Fitting a helical minibinder to cysteine dioxygenase

The site on this target, a cysteine dioxygenase from Pseudomonadota, mixes greasy side chains with acidic loops and exposed backbone. A binder must cover the nonpolar patches without stripping water from polar groups that it cannot supply with new partners.

Target: MQASQSLDTFINGMTSLVDMHGDNEKEILQQGRVLLAELIADDSWLADEYRQGSADAYRQYLLYLDPQSRFSVVSFVWGPGQKTPVHDHTVWGMVGVMNGRELCEEFSIDFETGDLLKTGEHLIDPGGIDLVSPTIGDVHRVSNALDDRDSISIHVYGADIGRTSRHIFEENGSVKTFISGYSND

Starting binder, 68 residues: MIDYDRMSDEEVERLVREFLGMSRAERRALIQEVFDAAFRAYAEPGADRAQAARAYNLWLRLYRLAQQ

A model of the two together, with the target as the first chain:
Amino acid sequence: MQASQSLDTFINGMTSLVDMHGDNEKEILQQGRVLLAELIADDSWLADEYRQGSADAYRQYLLYLDPQSRFSVVSFVWGPGQKTPVHDHTVWGMVGVMNGRELCEEFSIDFETGDLLKTGEHLIDPGGIDLVSPTIGDVHRVSNALDDRDSISIHVYGADIGRTSRHIFEENGSVKTFISGYSND
Amino acid sequence: MIDYDRMSDEEVERLVREFLGMSRAERRALIQEVFDAAFRAYAEPGADRAQAARAYNLWLRLYRLAQQ
Repeated sequence: MQASQSLDTFINGMTSLVDMHGDNEKEILQQGRVLLAELIADDSWLADEYRQGSADAYRQYLLYLDPQSRFSVVSFVWGPGQKTPVHDHTVWGMVGVMNGRELCEEFSIDFETGDLLKTGEHLIDPGGIDLVSPTIGDVHRVSNALDDRDSISIHVYGADIGRTSRHIFEENGSVKTFISGYSND
Repeated sequence: MIDYDRMSDEEVERLVREFLGMSRAERRALIQEVFDAAFRAYAEPGADRAQAARAYNLWLRLYRLAQQ
């Protein structure tokens, strides 16, 4: 079907990038964001089961995991009012908004004081892509910018992100480890 | 188990040499372990934040080496 062909084309392109560049995030992200922009330009390829939100919490569906776990592709579905905690990734990532609108709040951690400092924010419209990594900027909170319908983004990470230990940063200065899993586990 | 924030410079350089010979999976595991240690050290009540920063800087160094 045409929908699965679009995802297959993206997967093949990303596989070639990680084959060629290994863990070189600069090369992977520079070229990978172009591939992701093409994938999210049209949403007809995303099967209905990976579009379903929940009143309880945002959903994250694993669409593809590289056999060597060099990257994962995940659909995120955000209902009105839903947001992530403030968190990191510890690997490179791309967030491409396909439907709706997302708010990204940016943070940095002052390791000497323990302060979690908000450094900015921006809105992401359909077709927009954010890049994250320990080098670029790793700590953010993502939320649905719409109050009346779902937003959908496609995320690509340089690991099996649902099985990667990451950190949640709380306002009181505490830091917790977490492993997110996937909604379709 | 390892106090990455208290390693001597010699110990750090030895670890870096070992890291360069590790598989991708082993490198990723070590990077994660050092990162977790940096956050544990920084979160300790009364912790020496400069020492916690040493583990953070080691983590960033390893992360960057893995890019090459």

Nothing here was measured: every structure and every effect on binding is a model's prediction. The binder meets the target through its second and third helices. Each step mutates the best design so far, called the reference, and mutations are carried forward only when they improve on it.

Step 1. The mutation p.Trp59Tyr changes a helix 3 residue that rests on target Pro134. When you put it into the binder, predicted affinity rises. Tyr59 keeps the proline contact, and binder Tyr42 now reaches target Ile109. Aromatic faces pair well with proline, and the smaller ring may sit more comfortably against this loop. The variant becomes the reference.

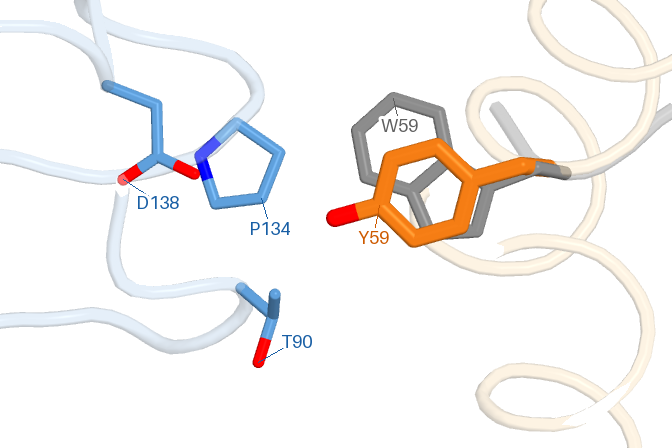
Mutation p.Trp59Tyr near target Thr90, Pro134 and Asp138, with the old side chain gray, the new one orange and target residues blue. The close-ups each come from a single predicted structure, whose polar contacts are dashed; only those that persist from model to model count as bonds in the text.

Step 2. In helix 1, p.Val12Gln replaces a valine that has no lasting contact with the target. Carrying it, the binder is expected to attach with about equal firmness. The glutamine also stays clear of the target, which probably explains the indifference.

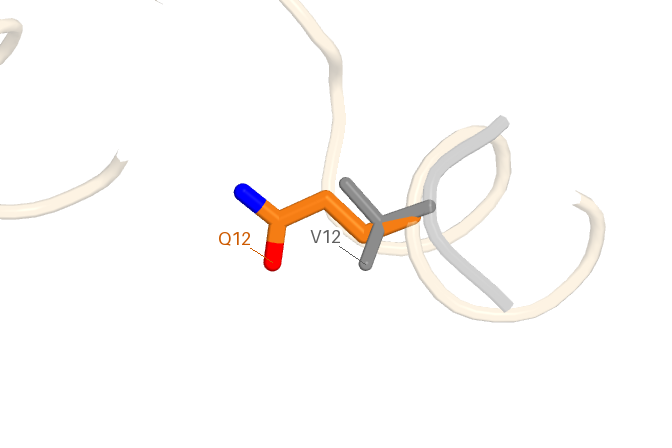
Mutation p.Val12Gln, with no target residue near enough to draw.

Step 3. The mutation p.Ala52Val enlarges a helix 3 residue that only grazes target Phe111. The variant probably binds about equally, by the model's estimate. Valine does pack against the phenylalanine, but the added contact seems too peripheral to matter.

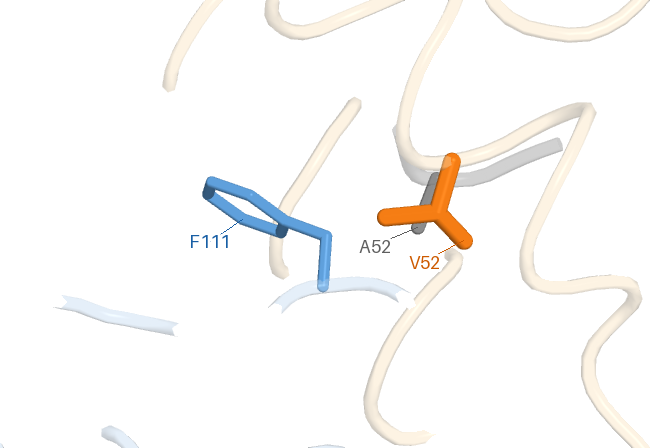
Mutation p.Ala52Val beside target Phe111.

Step 4. In helix 2, p.Gln32Arg replaces a glutamine that brushes target Thr90 and Ser165. If it is introduced, binding is predicted to weaken. Arg32 merely skims Ser165. Binder Arg28 and Arg49 gain salt bridges, but binder Tyr42 leaves target Ile109 and Phe111, so the lost nonpolar packing may outweigh the new charge pairs.

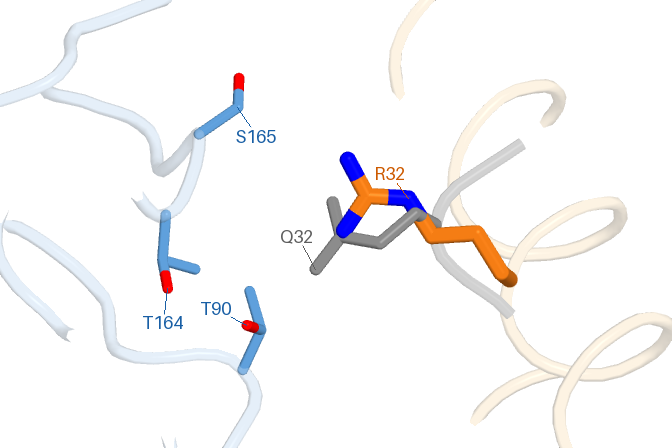
Mutation p.Gln32Arg near target Thr90, Thr164 and Ser165.

Step 5. The mutation p.Ala52Ile returns to the alanine at the edge of target Phe111. In the model, this variant looks like neither a better nor a worse binder than the reference. Isoleucine packs on the ring as valine did, suggesting that the position has room but offers little reward.

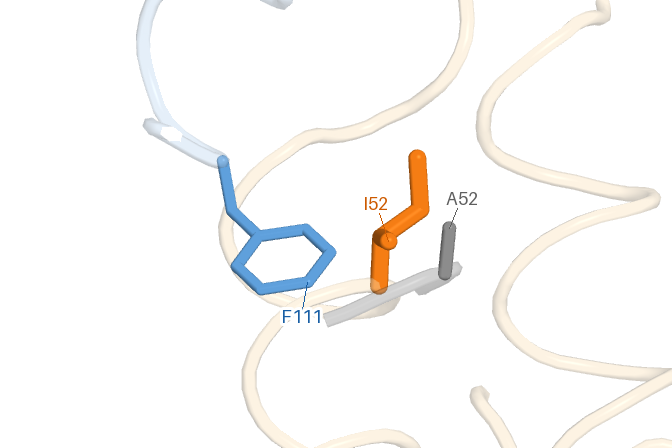
Mutation p.Ala52Ile beside target Phe111.

Step 6. The pair p.Asp36Glu/p.Ala66Arg alters a helix 2 aspartate that grazes target His167 and a helix 3 alanine that grazes target Asp23. With both in the binder, predicted affinity falls. Glu36 makes no stable contact. Arg66 hydrogen-bonds to the Asp23 backbone and forms a salt bridge with target Glu25, while binder Gln67 loses its bond to the Glu25 backbone. Neither mutation can be blamed individually.

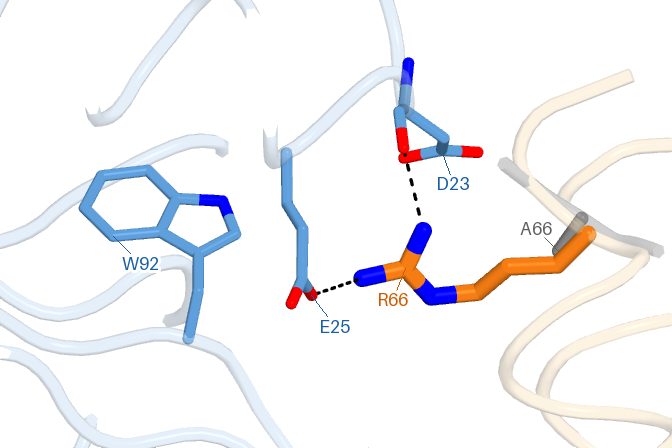
Mutation p.Ala66Arg near target Asp23, Glu25 and Trp92.

Step 7. In helix 2, p.Arg24Ser removes an arginine that forms a salt bridge with target Asp23 and leans on target Arg70. The resulting binder is expected to attach less firmly. Serine hardly reaches Asp23. Binder Arg28 takes up the salt bridge, but apparently cannot replace all that the long, charged side chain provided.

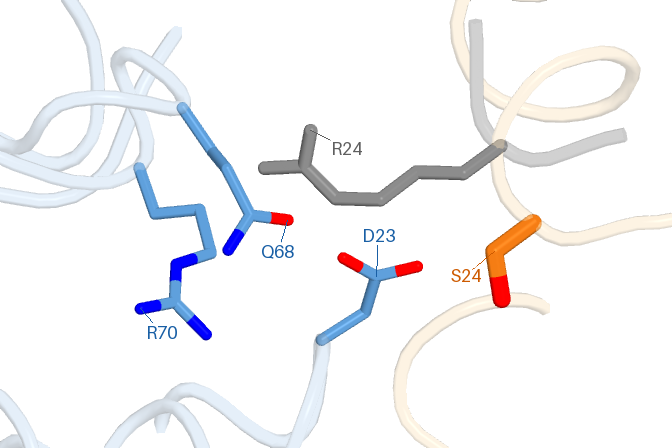
Mutation p.Arg24Ser near target Asp23, Gln68 and Arg70.

Step 8. One turn along, p.Arg28Ala trims an arginine lying lightly against target Thr90 and Val91. The prediction is that this variant probably binds worse. Alanine makes no lasting contact. So little is visibly lost that the cause is uncertain, though positive charge near target Asp23 may help even without a fixed bridge.

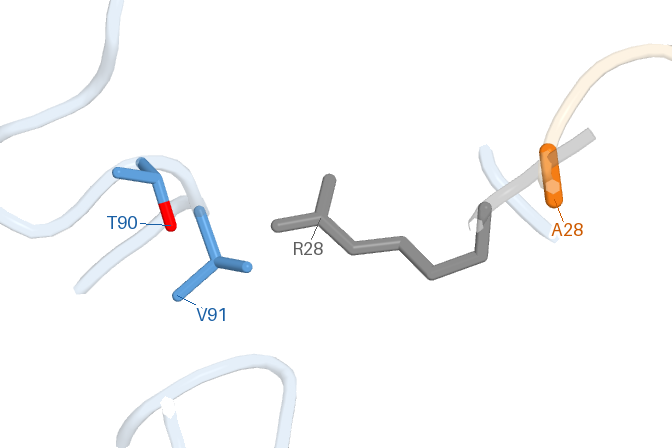
Mutation p.Arg28Ala near target Thr90 and Val91.

Step 9. The mutation p.Phe35Tyr adds a hydroxyl to a helix 2 ring packed against target Asp88, Thr90 and His167. If it is introduced, predicted binding improves greatly. Tyr35 keeps those contacts, adds target Arg166, and hydrogen-bonds to Asp88 and to both the side chain and backbone of His167. The hydroxyl likely satisfies polar groups that phenylalanine could only cover. This variant becomes the reference.

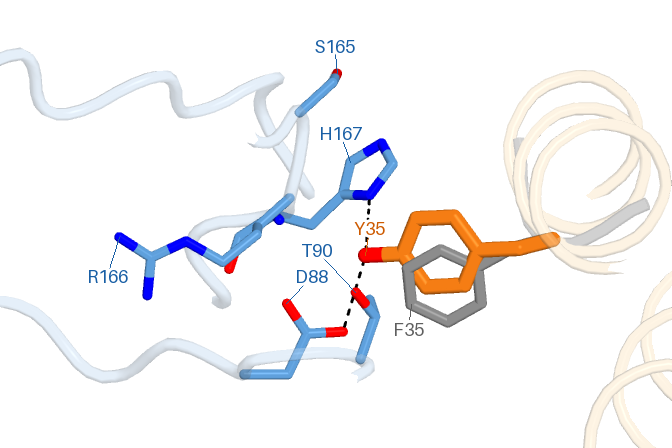
Mutation p.Phe35Tyr among target Asp88, Thr90, Ser165, Arg166 and His167.

Step 10. In helix 3, p.Tyr56Arg replaces a ring that packs on target Phe111. The variant looks like a worse binder than the reference in the model. Arginine still lies against Phe111, but binder Tyr35 loses several contacts, including its bond to the target His167 backbone. A flexible, charged chain may brace the interface less well than a ring.

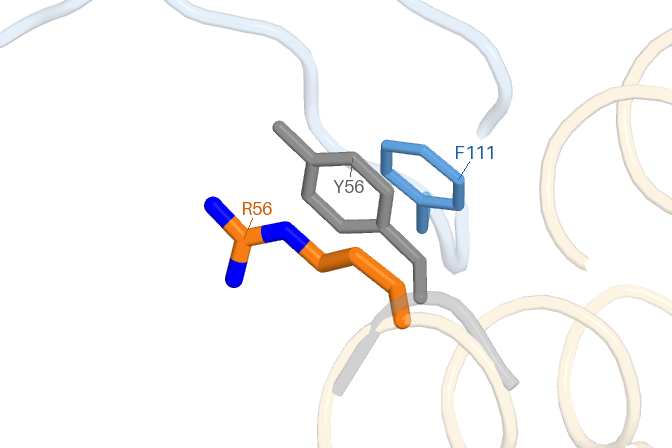
Mutation p.Tyr56Arg beside target Phe111.

Step 11. The mutation p.Phe39Tyr adds a hydroxyl to the helix 2 ring nestled among target Phe111, His167, Phe169 and Val175. When you put it into the binder, predicted affinity falls sharply. Tyr39 keeps the same neighbors but gains no hydrogen bond, and binder Tyr35 loses its bonds to His167. In these largely nonpolar surroundings, the hydroxyl probably gives up water and gets nothing back.

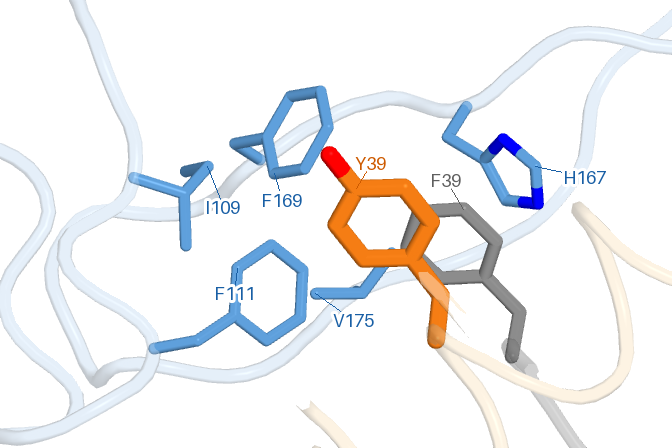
Mutation p.Phe39Tyr among target Ile109, Phe111, His167, Phe169 and Val175.

Step 12. In helix 3, p.Ala53Tyr enlarges an alanine that just touches target Phe111 and Glu112. Carrying it, the binder is predicted to attach less firmly. Tyr53 packs on Phe111, yet binder Tyr35 again loses its bonds to target His167. Bulk against this loop may nudge the binder out of its best seating.

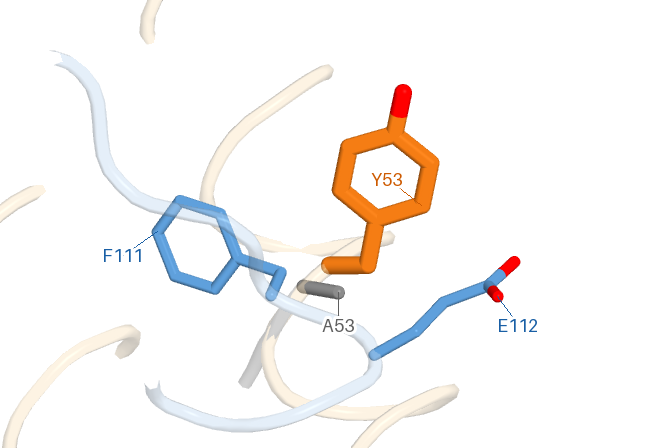
Mutation p.Ala53Tyr beside target Phe111 and Glu112.

Step 13. The mutation p.Tyr42Thr removes a helix 2 ring that contacts target Phe111, Gly114 and Val175 and hydrogen-bonds to the Gly173 backbone. The variant probably binds about equally, according to the model. Thr42 has no steady contact, and binder Tyr35 loses its bonds to target His167. Binder Asp36 now bonds to His167 and Ala38 packs on Phe111, which may compensate, though the contacts do not fully explain such tolerance.

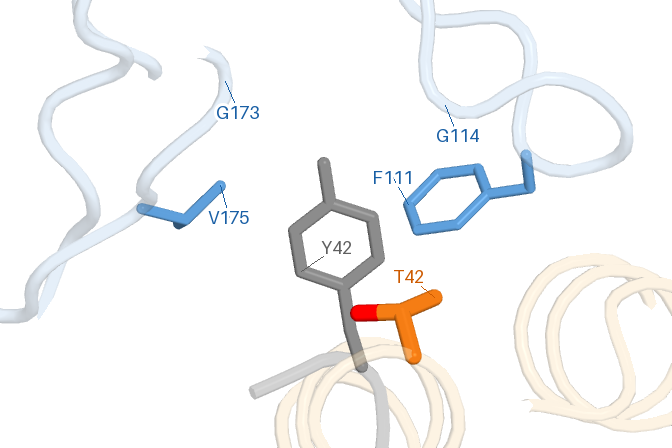
Mutation p.Tyr42Thr near target Phe111, Gly114, Gly173 and Val175.

Step 14. In helix 2, p.Ala38Asp puts a charge where alanine grazes target Phe111. If it is introduced, binding is expected to weaken greatly. The binder shifts on the target, Asp38 only brushes target His167, and binder Phe39 leaves Phe111. A carboxylate is costly to bury beside an aromatic ring, which plausibly drives the shift.

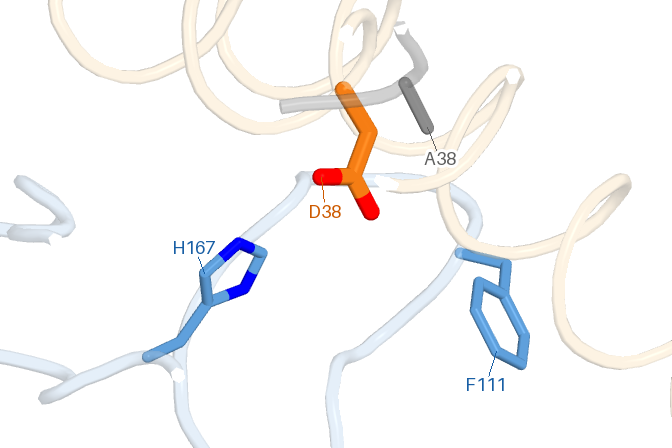
Mutation p.Ala38Asp near target Phe111 and His167.

Step 15. The pair p.Gln32Arg/p.Tyr42Phe changes the glutamine grazing target Ser165 and the tyrosine that contacts target Phe111, Gly114, Val175 and the Gly173 backbone. In the model, this variant looks like a better binder than the reference. Arg32 packs on Ser165 and hydrogen-bonds to its backbone, while Phe42 settles on target Ile109 and Gly114. Binder Arg28 bridges to target Asp23, and Arg49 bonds to the Gly114 backbone. Arg32 alone was unfavorable in step 4, before Tyr35 was present, so context may matter, and neither mutation earns the credit alone. Both enter the reference.

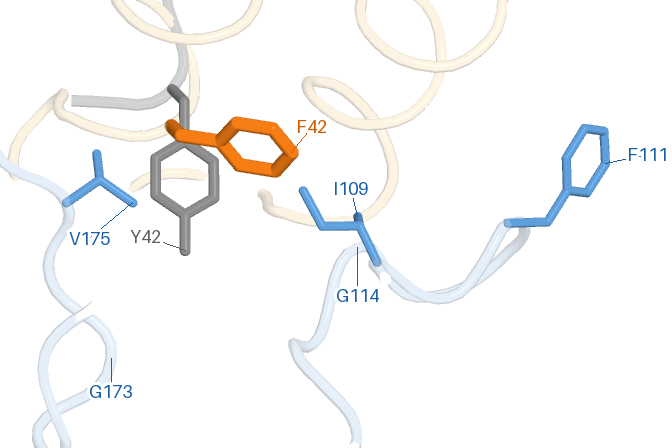
Mutation p.Tyr42Phe near target Ile109, Phe111, Gly114, Gly173 and Val175.

Step 16. The pair p.Phe39Asn/p.Tyr56Phe alters the ring on target His167, Phe169 and Val175 and the ring now on target Ile109. With both in the binder, predicted affinity falls steeply. Asn39 hydrogen-bonds to target His167 and Thr177 but abandons Phe169 and Val175, while Phe56 packs on Ile109 and Phe111. Lost nonpolar packing at position 39 is the likelier cause, although the pair is not separated.

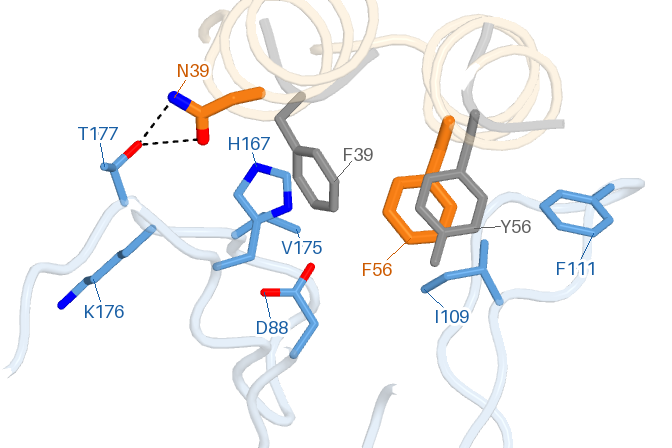
Mutations p.Phe39Asn/p.Tyr56Phe near target Ile109, Phe111, His167, Val175 and Thr177.

Step 17. The pair p.Arg32Tyr/p.Arg49Asn replaces two arginines, one bonded to the backbone of target Ser165, the other to the backbones of target Gly114 and Gly173 and to the Asp115 carboxylate. Carrying both, the binder is expected to attach far less firmly. Tyr32 bonds to target His167 and Thr177, and Asn49 to the backbone of target Glu112, while binder Ala50 lets go of target Thr113. Losing reach and positive charge on an acidic surface may explain the drop, but each mutation's share is unknown.

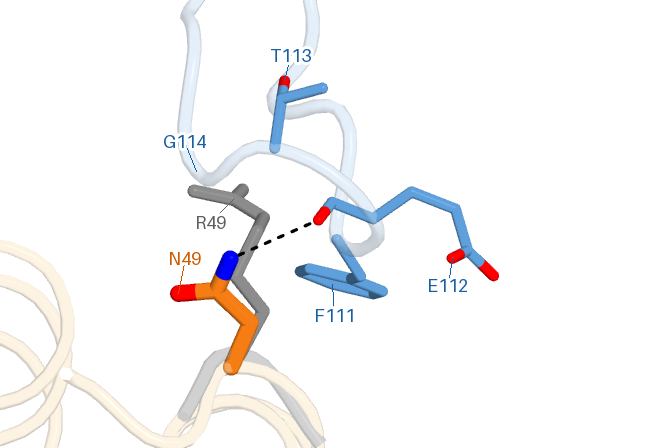
Mutation p.Arg49Asn near target Phe111, Glu112, Thr113 and Gly114, with the old binder laid onto the new pose.

Step 18. The mutation p.Ala53Arg lengthens the alanine that lightly touches target Asp110, Phe111 and Gly114. This variant probably binds worse, the model predicts. Arg53 packs on Phe111 and forms a salt bridge with target Glu112, but binder Arg49 loses its bonds to target Gly114 and Asp115. As with tyrosine, a large residue here seems to disturb better contacts.

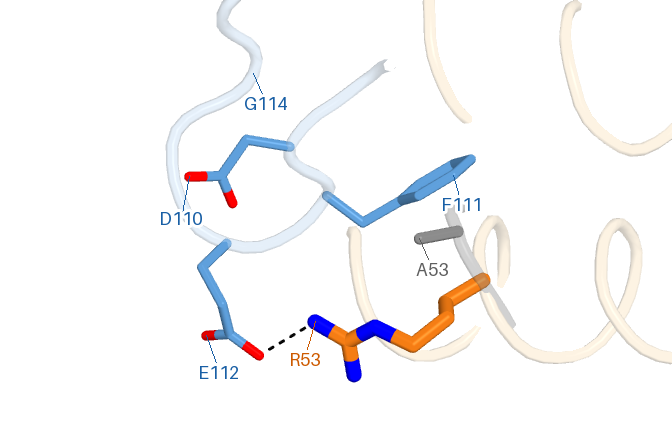
Mutation p.Ala53Arg near target Asp110, Phe111, Glu112 and Gly114.

The best design is the reference from step 15, p.Gln32Arg/p.Phe35Tyr/p.Tyr42Phe/p.Trp59Tyr. It is predicted to bind far better than the starting binder, through a confidently modelled interface.

Final binder: MIDYDRMSDEEVERLVREFLGMSRAERRALIREVYDAAFRAFAEPGADRAQAARAYNLYLRLYRLAQQ

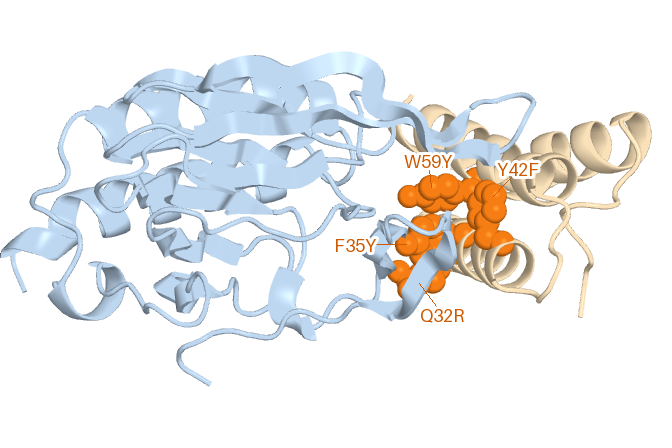
The final complex, with the target pale blue, the binder pale orange and side chains that differ from the start as orange spheres.

The predictions favor an aromatic center with hydroxyls matched to their surroundings. Binder position 35 prefers tyrosine, which bonds to target Asp88 and His167, whereas position 39 prefers plain phenylalanine against target Phe169 and Val175. Tyrosine also suits position 56, by target Ile109 and Phe111, and position 59, on target Pro134. Position 42 is more forgiving.

Around that center, the predictions favor arginines at binder positions 24 and 28, near target Asp23. Arg32 and Arg49 add bonds to the target's backbone, though their individual worth is less certain. Binder positions 38 and 53 do best as alanine among the residues tried, and enlarging position 52 brings no predicted gain. The changes to avoid are polar groups at 39, an acid at 38, bulk at 53, and new salt bridges bought at the expense of existing contacts.